The target is a carrier domain-containing protein from Paenibacillus, possibly just one domain of it: MTNSTDQALFQTVREAVVTVMKRNVELNENTKLSDEGLDSITTVRLLVQLEKKLSIQFREEDLTLDNFVTISSIMAMLGKYGVTA

The starting binder is a nanobody, numbered sequentially along its chain: QVKLQQSGGGLVQPGGSLRLSCAASESIFILNVMGWYRQAPGNQRELVATITPNGTKFYADSVKGRFTISRDNAKNTVYLQMNNLEPGDTAVYYCNLQDVADEDSDYDYWGQGTQVTVSS

Here is the predicted structure of the unmutated complex.
Amino acid sequence: MTNSTDQALFQTVREAVVTVMKRNVELNENTKLSDEGLDSITTVRLLVQLEKKLSIQFREEDLTLDNFVTISSIMAMLGKYGVTA
Amino acid sequence: QVKLQQSGGGLVQPGGSLRLSCAASESIFILNVMGWYRQAPGNQRELVATITPNGTKFYADSVKGRFTISRDNAKNTVYLQMNNLEPGDTAVYYCNLQDVADEDSDYDYWGQGTQVTVSS
Repeated sequence: MTNSTDQALFQTVREAVVTVMKRNVELNENTKLSDEGLDSITTVRLLVQLEKKLSIQFREEDLTLDNFVTISSIMAMLGKYGVTA
Repeated sequence: QVKLQQSGGGLVQPGGSLRLSCAASESIFILNVMGWYRQAPGNQRELVATITPNGTKFYADSVKGRFTISRDNAKNTVYLQMNNLEPGDTAVYYCNLQDVADEDSDYDYWGQGTQVTVSS
């Protein structure tokens, strides 16, 4: 995380992850989310949360489980949408 | 209380097609994520496809290009069109409705399961 826009986006994504996981966990951008309990059901909830928080609609081509491995991978995917926190 | 009634499924040869249906008993489906999950013997339940209230579709990589999820809001029904079926698609398929209208809600509703068997 090297600038304030990236840090703001990181916090937004982190908050969405914590919300869908319903527990207080320590997450950094490289934490493997499946190790912390993110499964396919909660991944779907996460994408809905992100669409709401960021006012976007994900394109089908971007929605693969590989894009939800870490917060860093989610942020890379979101970069295609020009989002701000 | 939402009830999900599944229909469709059965035995099909490789390369064949099936269409699964799942009807919700109440008209809350427009605010909810609907989808399909499957479980083969000895495996954990896995995502197949979901469709969100705003129409965003999410597919497992293994079914992309072969399966299509759709919803009919007037009938409170979600469909899964399964084309070019493979033996690896053999599983019990479960309809799912996730209540996403309230962030505090943690309600998942599941259909009864429909067996799909792809056998040569």

Nothing here is measured in a laboratory: all structures and outcomes are computed predictions.

In the binder's CDR3, D104 only grazes the target's K22. Might D104->L make the nanobody a weaker binder? Not weaker, just about equivalent in the prediction, so the starting design remains the baseline for comparison. L104 hydrogen bonds to K22 through its backbone, which any side chain could allow, so the acid appears dispensable.

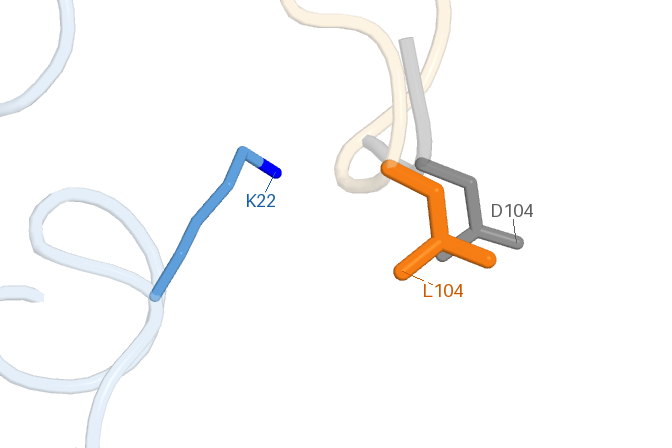
D104->L beside the target's K22, with the old side chain gray, the new one orange and target residues blue. Only one of the repeated predictions is pictured each time, with dashes for its possible hydrogen bonds; the description keeps to bonds found in a majority of the models.

Next along CDR3, S105 also makes only glancing contact with the target's K22. Is S105->A harmful or helpful to the complex? Neither; it is predicted to be roughly neutral, and the baseline stays. Alanine just brushes the target's K22 and R45, suggesting that the serine hydroxyl contributes little.

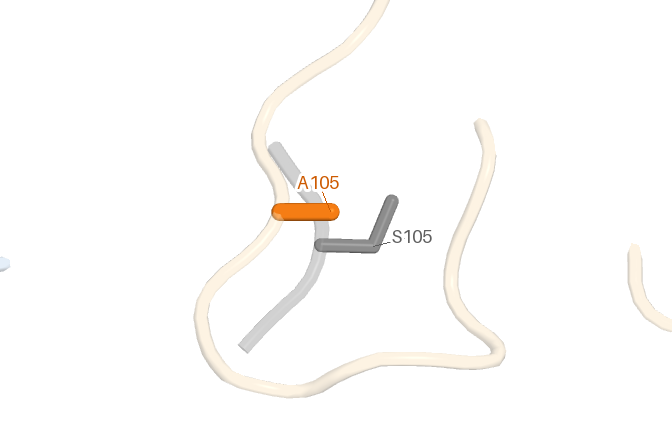
S105->A, with no target residue close enough to be drawn.

The binder's T56, in CDR2, rests against the target's E51 and hydrogen bonds to both E51 and Q57. How does T56->L alter the interaction? The predicted interaction is greatly diminished, and the change is dropped. No reliable pose emerges to inspect, but leucine is bulkier and has no hydroxyl, so it plausibly fits this polar spot badly.

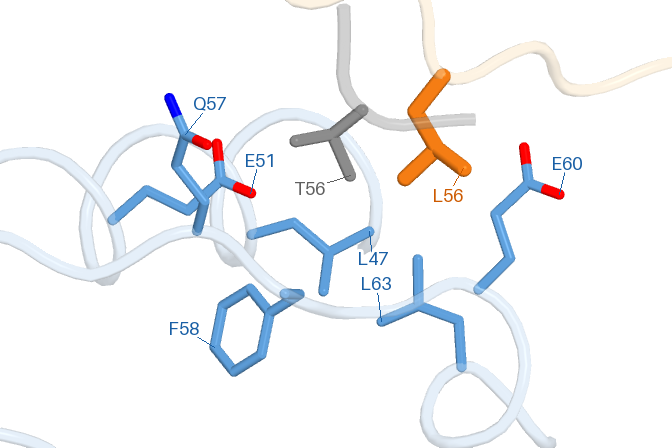
T56->L among the target's L47, E51, Q57, F58, E60 and L63.

The binder's F58, also in CDR2, lies on a largely hydrophobic patch formed by the target's L47, L63, T64 and L65. Does F58->Y improve binding? No, it makes predicted binding much worse, and the baseline stands. The variant cannot be placed with confidence. The added hydroxyl may crowd the patch or be buried without a partner.

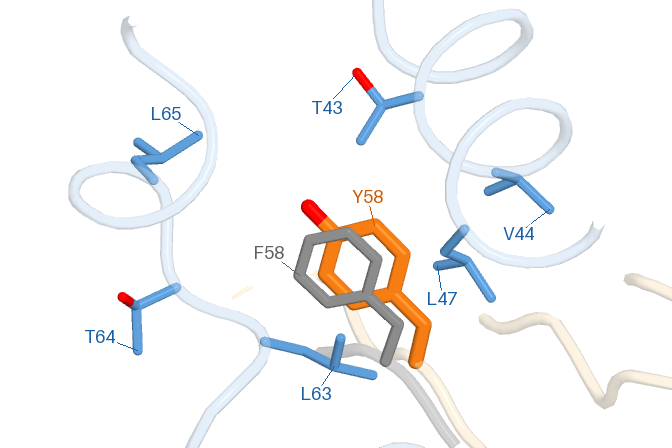
F58->Y near the target's T43, V44, L47, L63, T64 and L65.

Would one anticipate weaker binding with F58->L, which replaces the same ring on that patch with an aliphatic side chain? No; better binding is predicted, and this variant becomes the baseline. L58 contacts the target's L63 and T64, while the binder's framework L47 now reaches the target's L65. A smaller, still hydrophobic residue may let the surfaces settle together more comfortably.

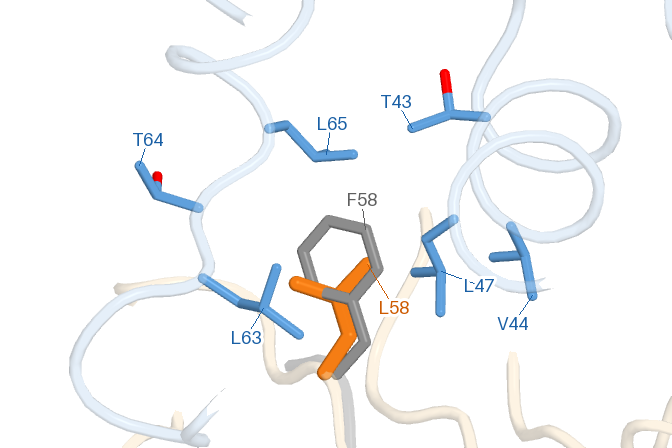
F58->L with the target's T43, V44, L47, L63, T64 and L65.

The binder's Q98, in CDR3, lies against the target's R45 and hydrogen bonds to it. Which direction does affinity move with Q98->I? Upward, by prediction, and I98 joins L58 in the baseline. Isoleucine touches I41, V44 and R45 on a target helix. The binder's D106 gains a backbone hydrogen bond to R45, while its T52 leaves the target's V48. Covering this greasy surface seems worth more than glutamine's hydrogen bond.

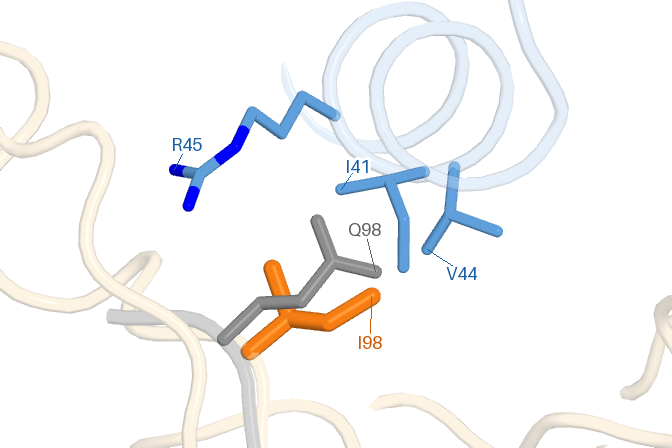
Q98->I against the target's I41, V44 and R45.

Back in CDR2, K57 skims the target's E60 and L63, while L58 sits on its L63 and T64. Might K57->L + L58->S weaken the binder? Yes, a far weaker binder is predicted, and both changes are discarded. There is no dependable pose. Putting a small polar serine on the hydrophobic patch is a plausible cause, but the two effects cannot be separated.

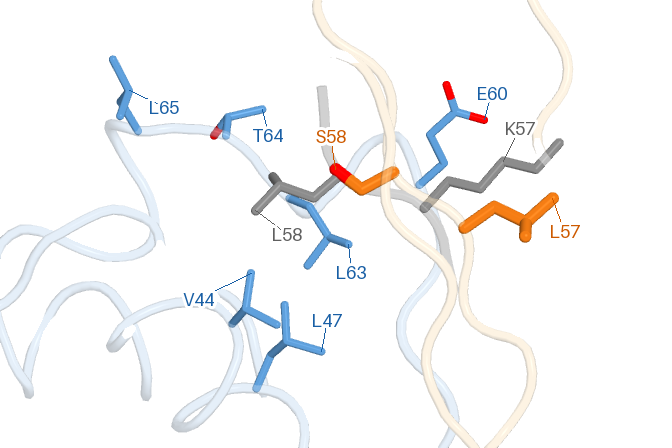
K57->L + L58->S near the target's V44, L47, E60, L63, T64 and L65.

Is K57->Y, which replaces only that lightly touching lysine, harmful or helpful? Harmful, according to the prediction, so K57 stays. Tyrosine leans on the target's E60, and the binder's T52 regains the target's V48 as its T50 loses V44. Removing a positive charge near E60 may matter, though these contacts do not settle the cause.

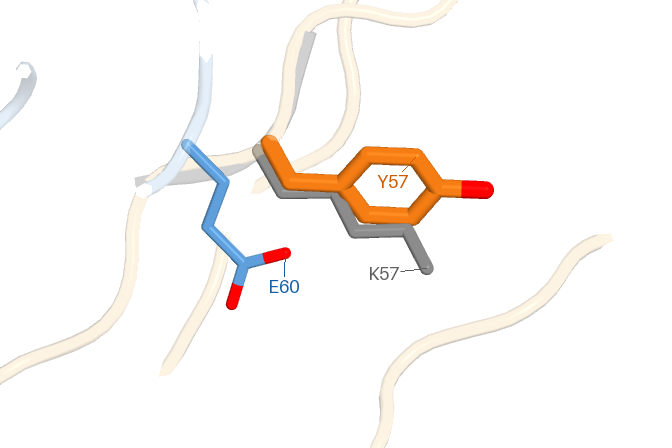
K57->Y beside the target's E60.

The binder's N54, in CDR2, hydrogen bonds to the target's E51 and has packing contact and a backbone hydrogen bond with Q57. In CDR3, E103 is only loosely near the target's K22, Q49 and K52. How does N54->Q + E103->Q alter the interaction? It leaves the predicted interaction essentially unaltered, and neither change is kept. Q54 retains only the backbone bond to Q57, and Q103 makes one to K22. Unless the effects cancel, neither original side chain seems essential.

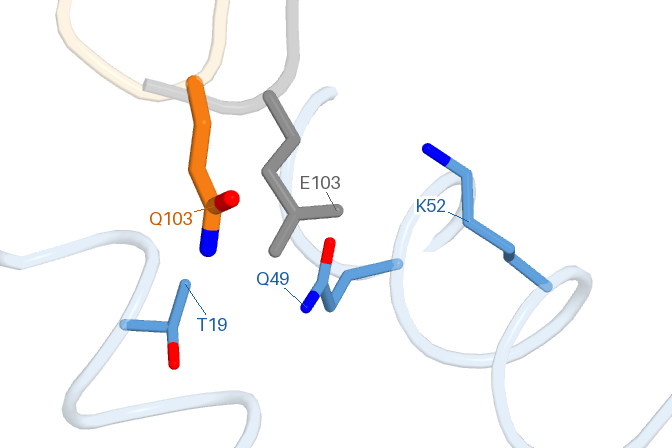
E103->Q with the target's T19, Q49 and K52.

In CDR2, L58 covers the target's L63 and T64, and Y59 rests on its E60. Does L58->T + Y59->N improve binding? No, predicted binding is much worse, and the baseline holds. T58 touches only L63, N59 hydrogen bonds to E60, and the binder's L47 loses the target's L65. Thinner coverage of the hydrophobic patch may be responsible, though this pair alone cannot show it.

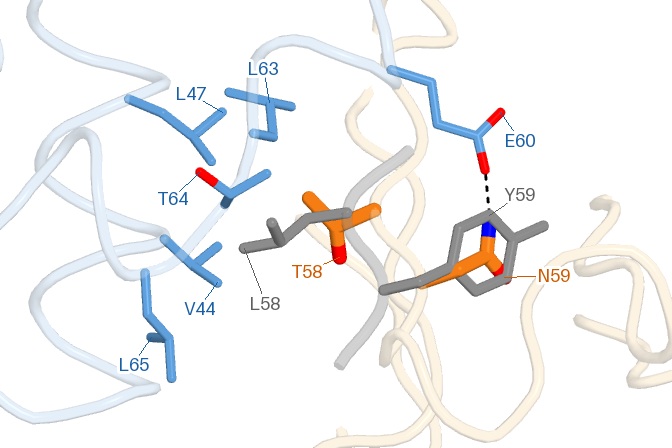
L58->T + Y59->N near the target's V44, L47, E60, L63, T64 and L65.

Would one anticipate weaker binding from Y59->N alone, removing the ring that rests on the target's E60? No, comparable binding is predicted, and Y59 is retained. Asparagine again hydrogen bonds to E60, apparently a fair exchange for the ring's contact. This points to L58->T as the main source of the previous loss.

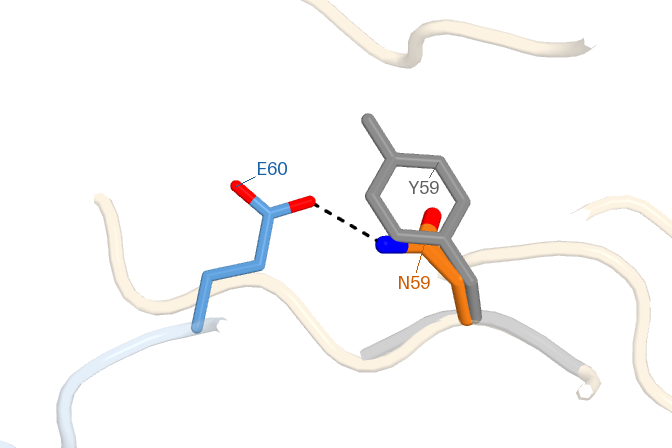
Y59->N beside the target's E60.

The binder's Y107, in CDR3, hydrogen bonds through its backbone to the target's R45. Which way does affinity move with Y107->E? Nowhere much; the predicted affinity stays put, as does the baseline. Glutamate keeps the same bond and forms no salt bridge, so the main chain probably does the work here.

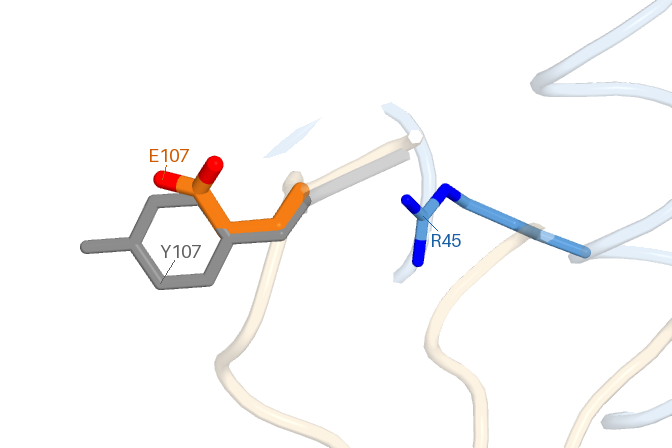
Y107->E beside the target's R45.

Might L58->H, which puts a polar ring where the binder's leucine meets the target's L63 and T64, give a weaker binder? Yes, much weaker in the prediction, and leucine stays. No trustworthy pose results. Together with the tyrosine and threonine variants, this suggests that the patch tolerates polar groups poorly.

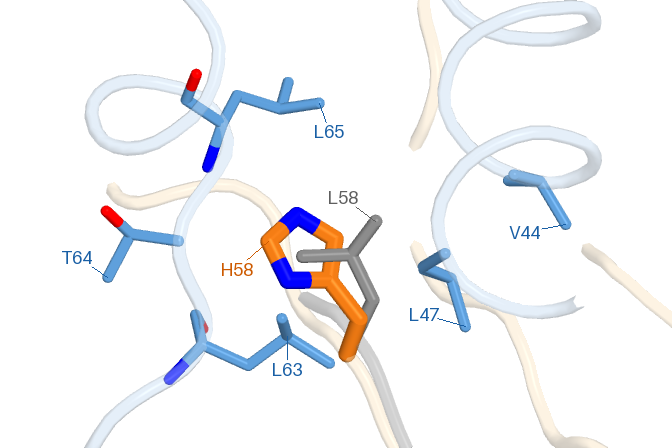
L58->H, laid onto the earlier design's pose, with the target's V44, L47, L63, T64 and L65.

In the current baseline, the binder's T56 touches and hydrogen bonds to the target's E51. Is T56->N harmful or helpful? It is predicted to be very harmful and is not adopted. Asparagine bonds to the target's E51, Q57 and F58 backbone, and touches L63. However, the binder's N54 loses its backbone bond to Q57, its Y59 leaves E60, and its framework K64 loses a bond to the L63 backbone. Hydrogen bonding is apparently insufficient if the side chain's shape unsettles its neighbours.

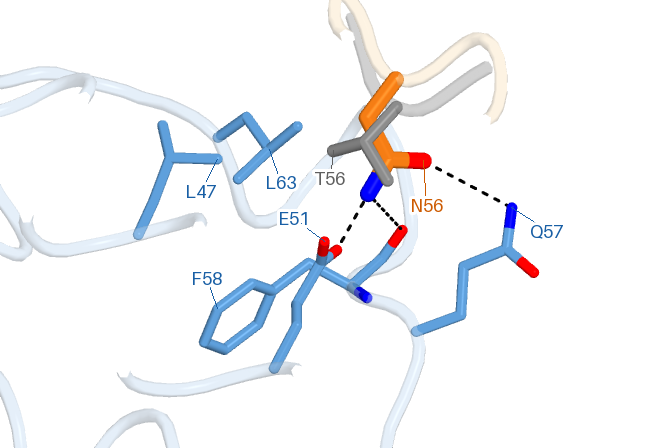
T56->N among the target's L47, E51, Q57, F58 and L63.

The binder's N54 bonds to the target's E51 and Q57, while D106 in CDR3 makes a backbone bond to its R45. How does N54->S + D106->V alter the interaction? The modelled interaction is about the same, so the baseline is unchanged. S54 preserves the backbone bond to Q57, and V106 gives up R45 to lie against K22. The bond from position 54 to E51 again looks optional.

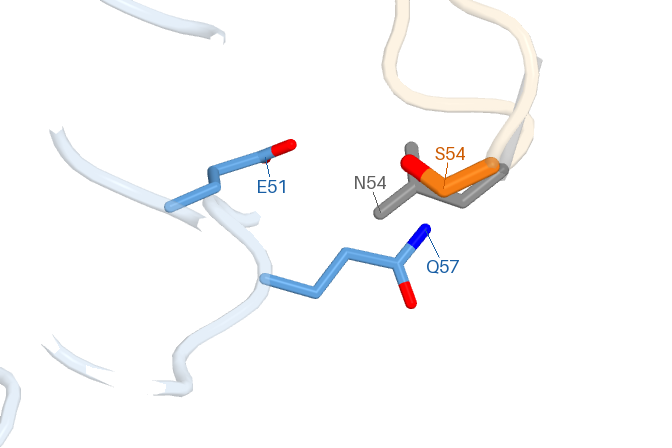
N54->S with the target's E51 and Q57.

Does T56->V, replacing the hydroxyl that bonds to the target's E51 with a methyl, improve binding? No, it makes predicted binding worse, and threonine stays. Valine contacts the target's Q57 and F58 instead, while the bonds from the binder's N54 to E51 and its K64 to the L63 backbone disappear. The loss is milder than with leucine or asparagine, suggesting that threonine's compact branched shape and its hydroxyl both count.

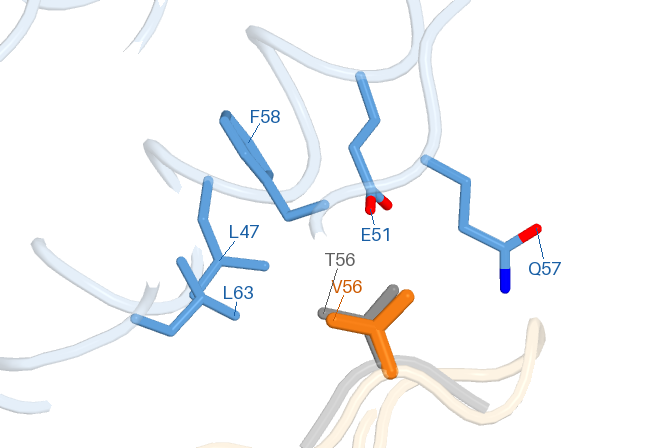
T56->V among the target's L47, E51, Q57, F58 and L63.

Would one anticipate weaker binding from T56->R, which offers a positive charge where the binder's threonine meets the target's E51? Yes, far weaker binding is predicted, and the change is set aside. Arginine forms no salt bridge with E51, instead bonding to the target's Q57 and touching L63. The binder's N54, Y59 and K64 lose the same contacts as with asparagine, so the long side chain probably does not fit.

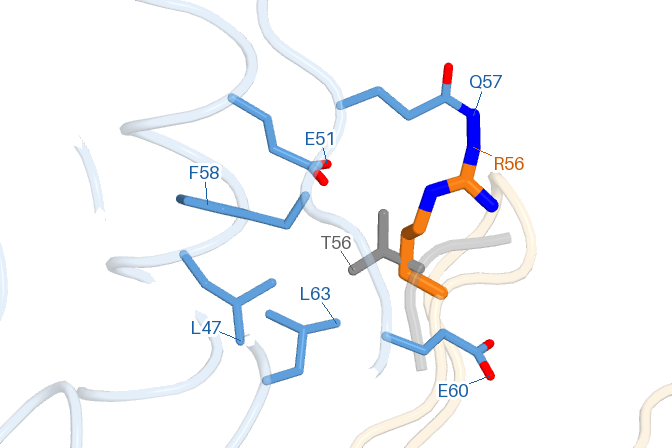
T56->R among the target's L47, E51, Q57, F58, E60 and L63.

In CDR3, D104 and S105 now make backbone hydrogen bonds to the target's K22 and R45, respectively. Which direction does affinity move with D104->L + S105->Y? Upward, in the prediction, and both changes enter the baseline. L104 keeps its backbone bond, while Y105 spreads across the target's T19, V20, K22 and R45 and hydrogen bonds to Q49. The binder's framework Y37 and W110 leave the target's I41, and its Y37 and L47 engage S40. Since D104->L was neutral in the starting design, tyrosine's broad contact is the likelier source of the gain, although it is never tried alone.

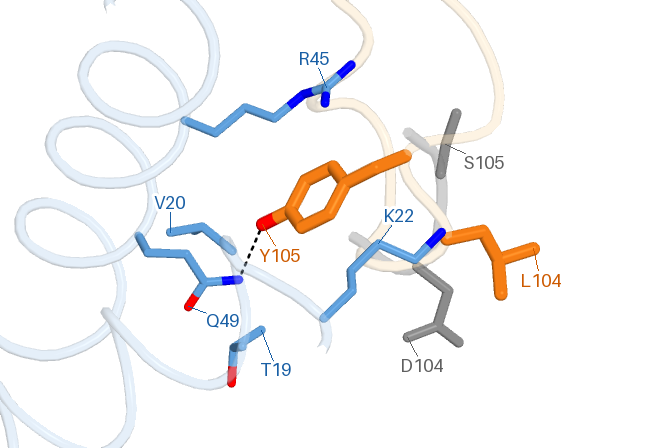
D104->L + S105->Y with the target's T19, V20, K22, R45 and Q49.

The binder's Y59 still rests on the target's E60. Might Y59->K make it a weaker binder? Not weaker, just about equivalent by prediction, so the baseline stands. Lysine keeps the contact and adds a salt bridge to E60. With tyrosine, asparagine and lysine faring alike, this may be a spot where water competes away much of the benefit of charge pairing.

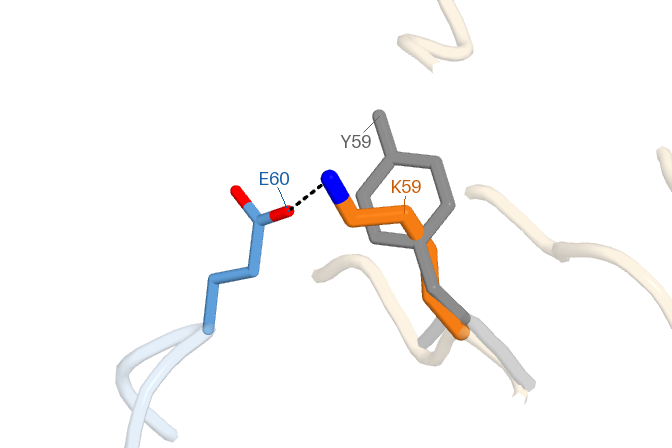
Y59->K beside the target's E60.

The best design carries F58->L + Q98->I + D104->L + S105->Y. It has a confidently modelled interface and is predicted to bind far better than the starting nanobody: QVKLQQSGGGLVQPGGSLRLSCAASESIFILNVMGWYRQAPGNQRELVATITPNGTKLYADSVKGRFTISRDNAKNTVYLQMNNLEPGDTAVYYCNLIDVADELYDYDYWGQGTQVTVSS

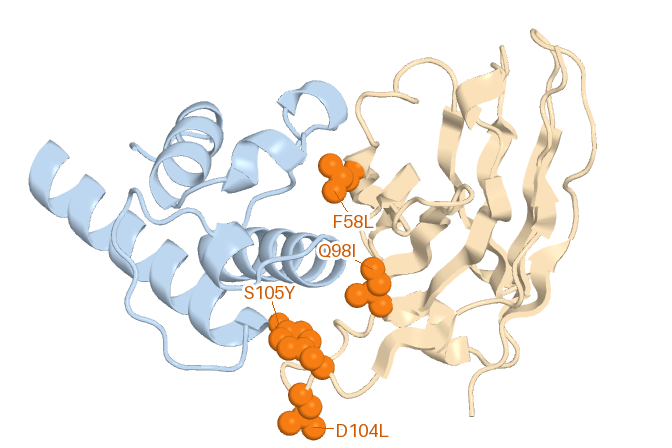
The whole final complex, with the target pale blue, the binder pale orange and the side chains that differ from the start as orange spheres.

The predictions favor a binder that covers this target's hydrophobic surfaces with well-fitted side chains. Binder position 58 does best with leucine on the target's L63 and T64, and position 98 with isoleucine across I41, V44 and R45. Tyrosine at 105, accompanied by leucine at 104, extends the interface toward the target's T19, V20 and Q49. Position 56 calls for threonine, compact and able to hydrogen bond to the target's E51. Binder positions 59 and 107 accept other side chains with little predicted effect, as do 54, 103 and 106 in paired changes.

The predictions disfavor polar side chains at binder position 58, larger or purely hydrophobic ones at 56, and tyrosine in place of lysine at 57. They also give little reason to add a charge simply because the target has an opposite one nearby.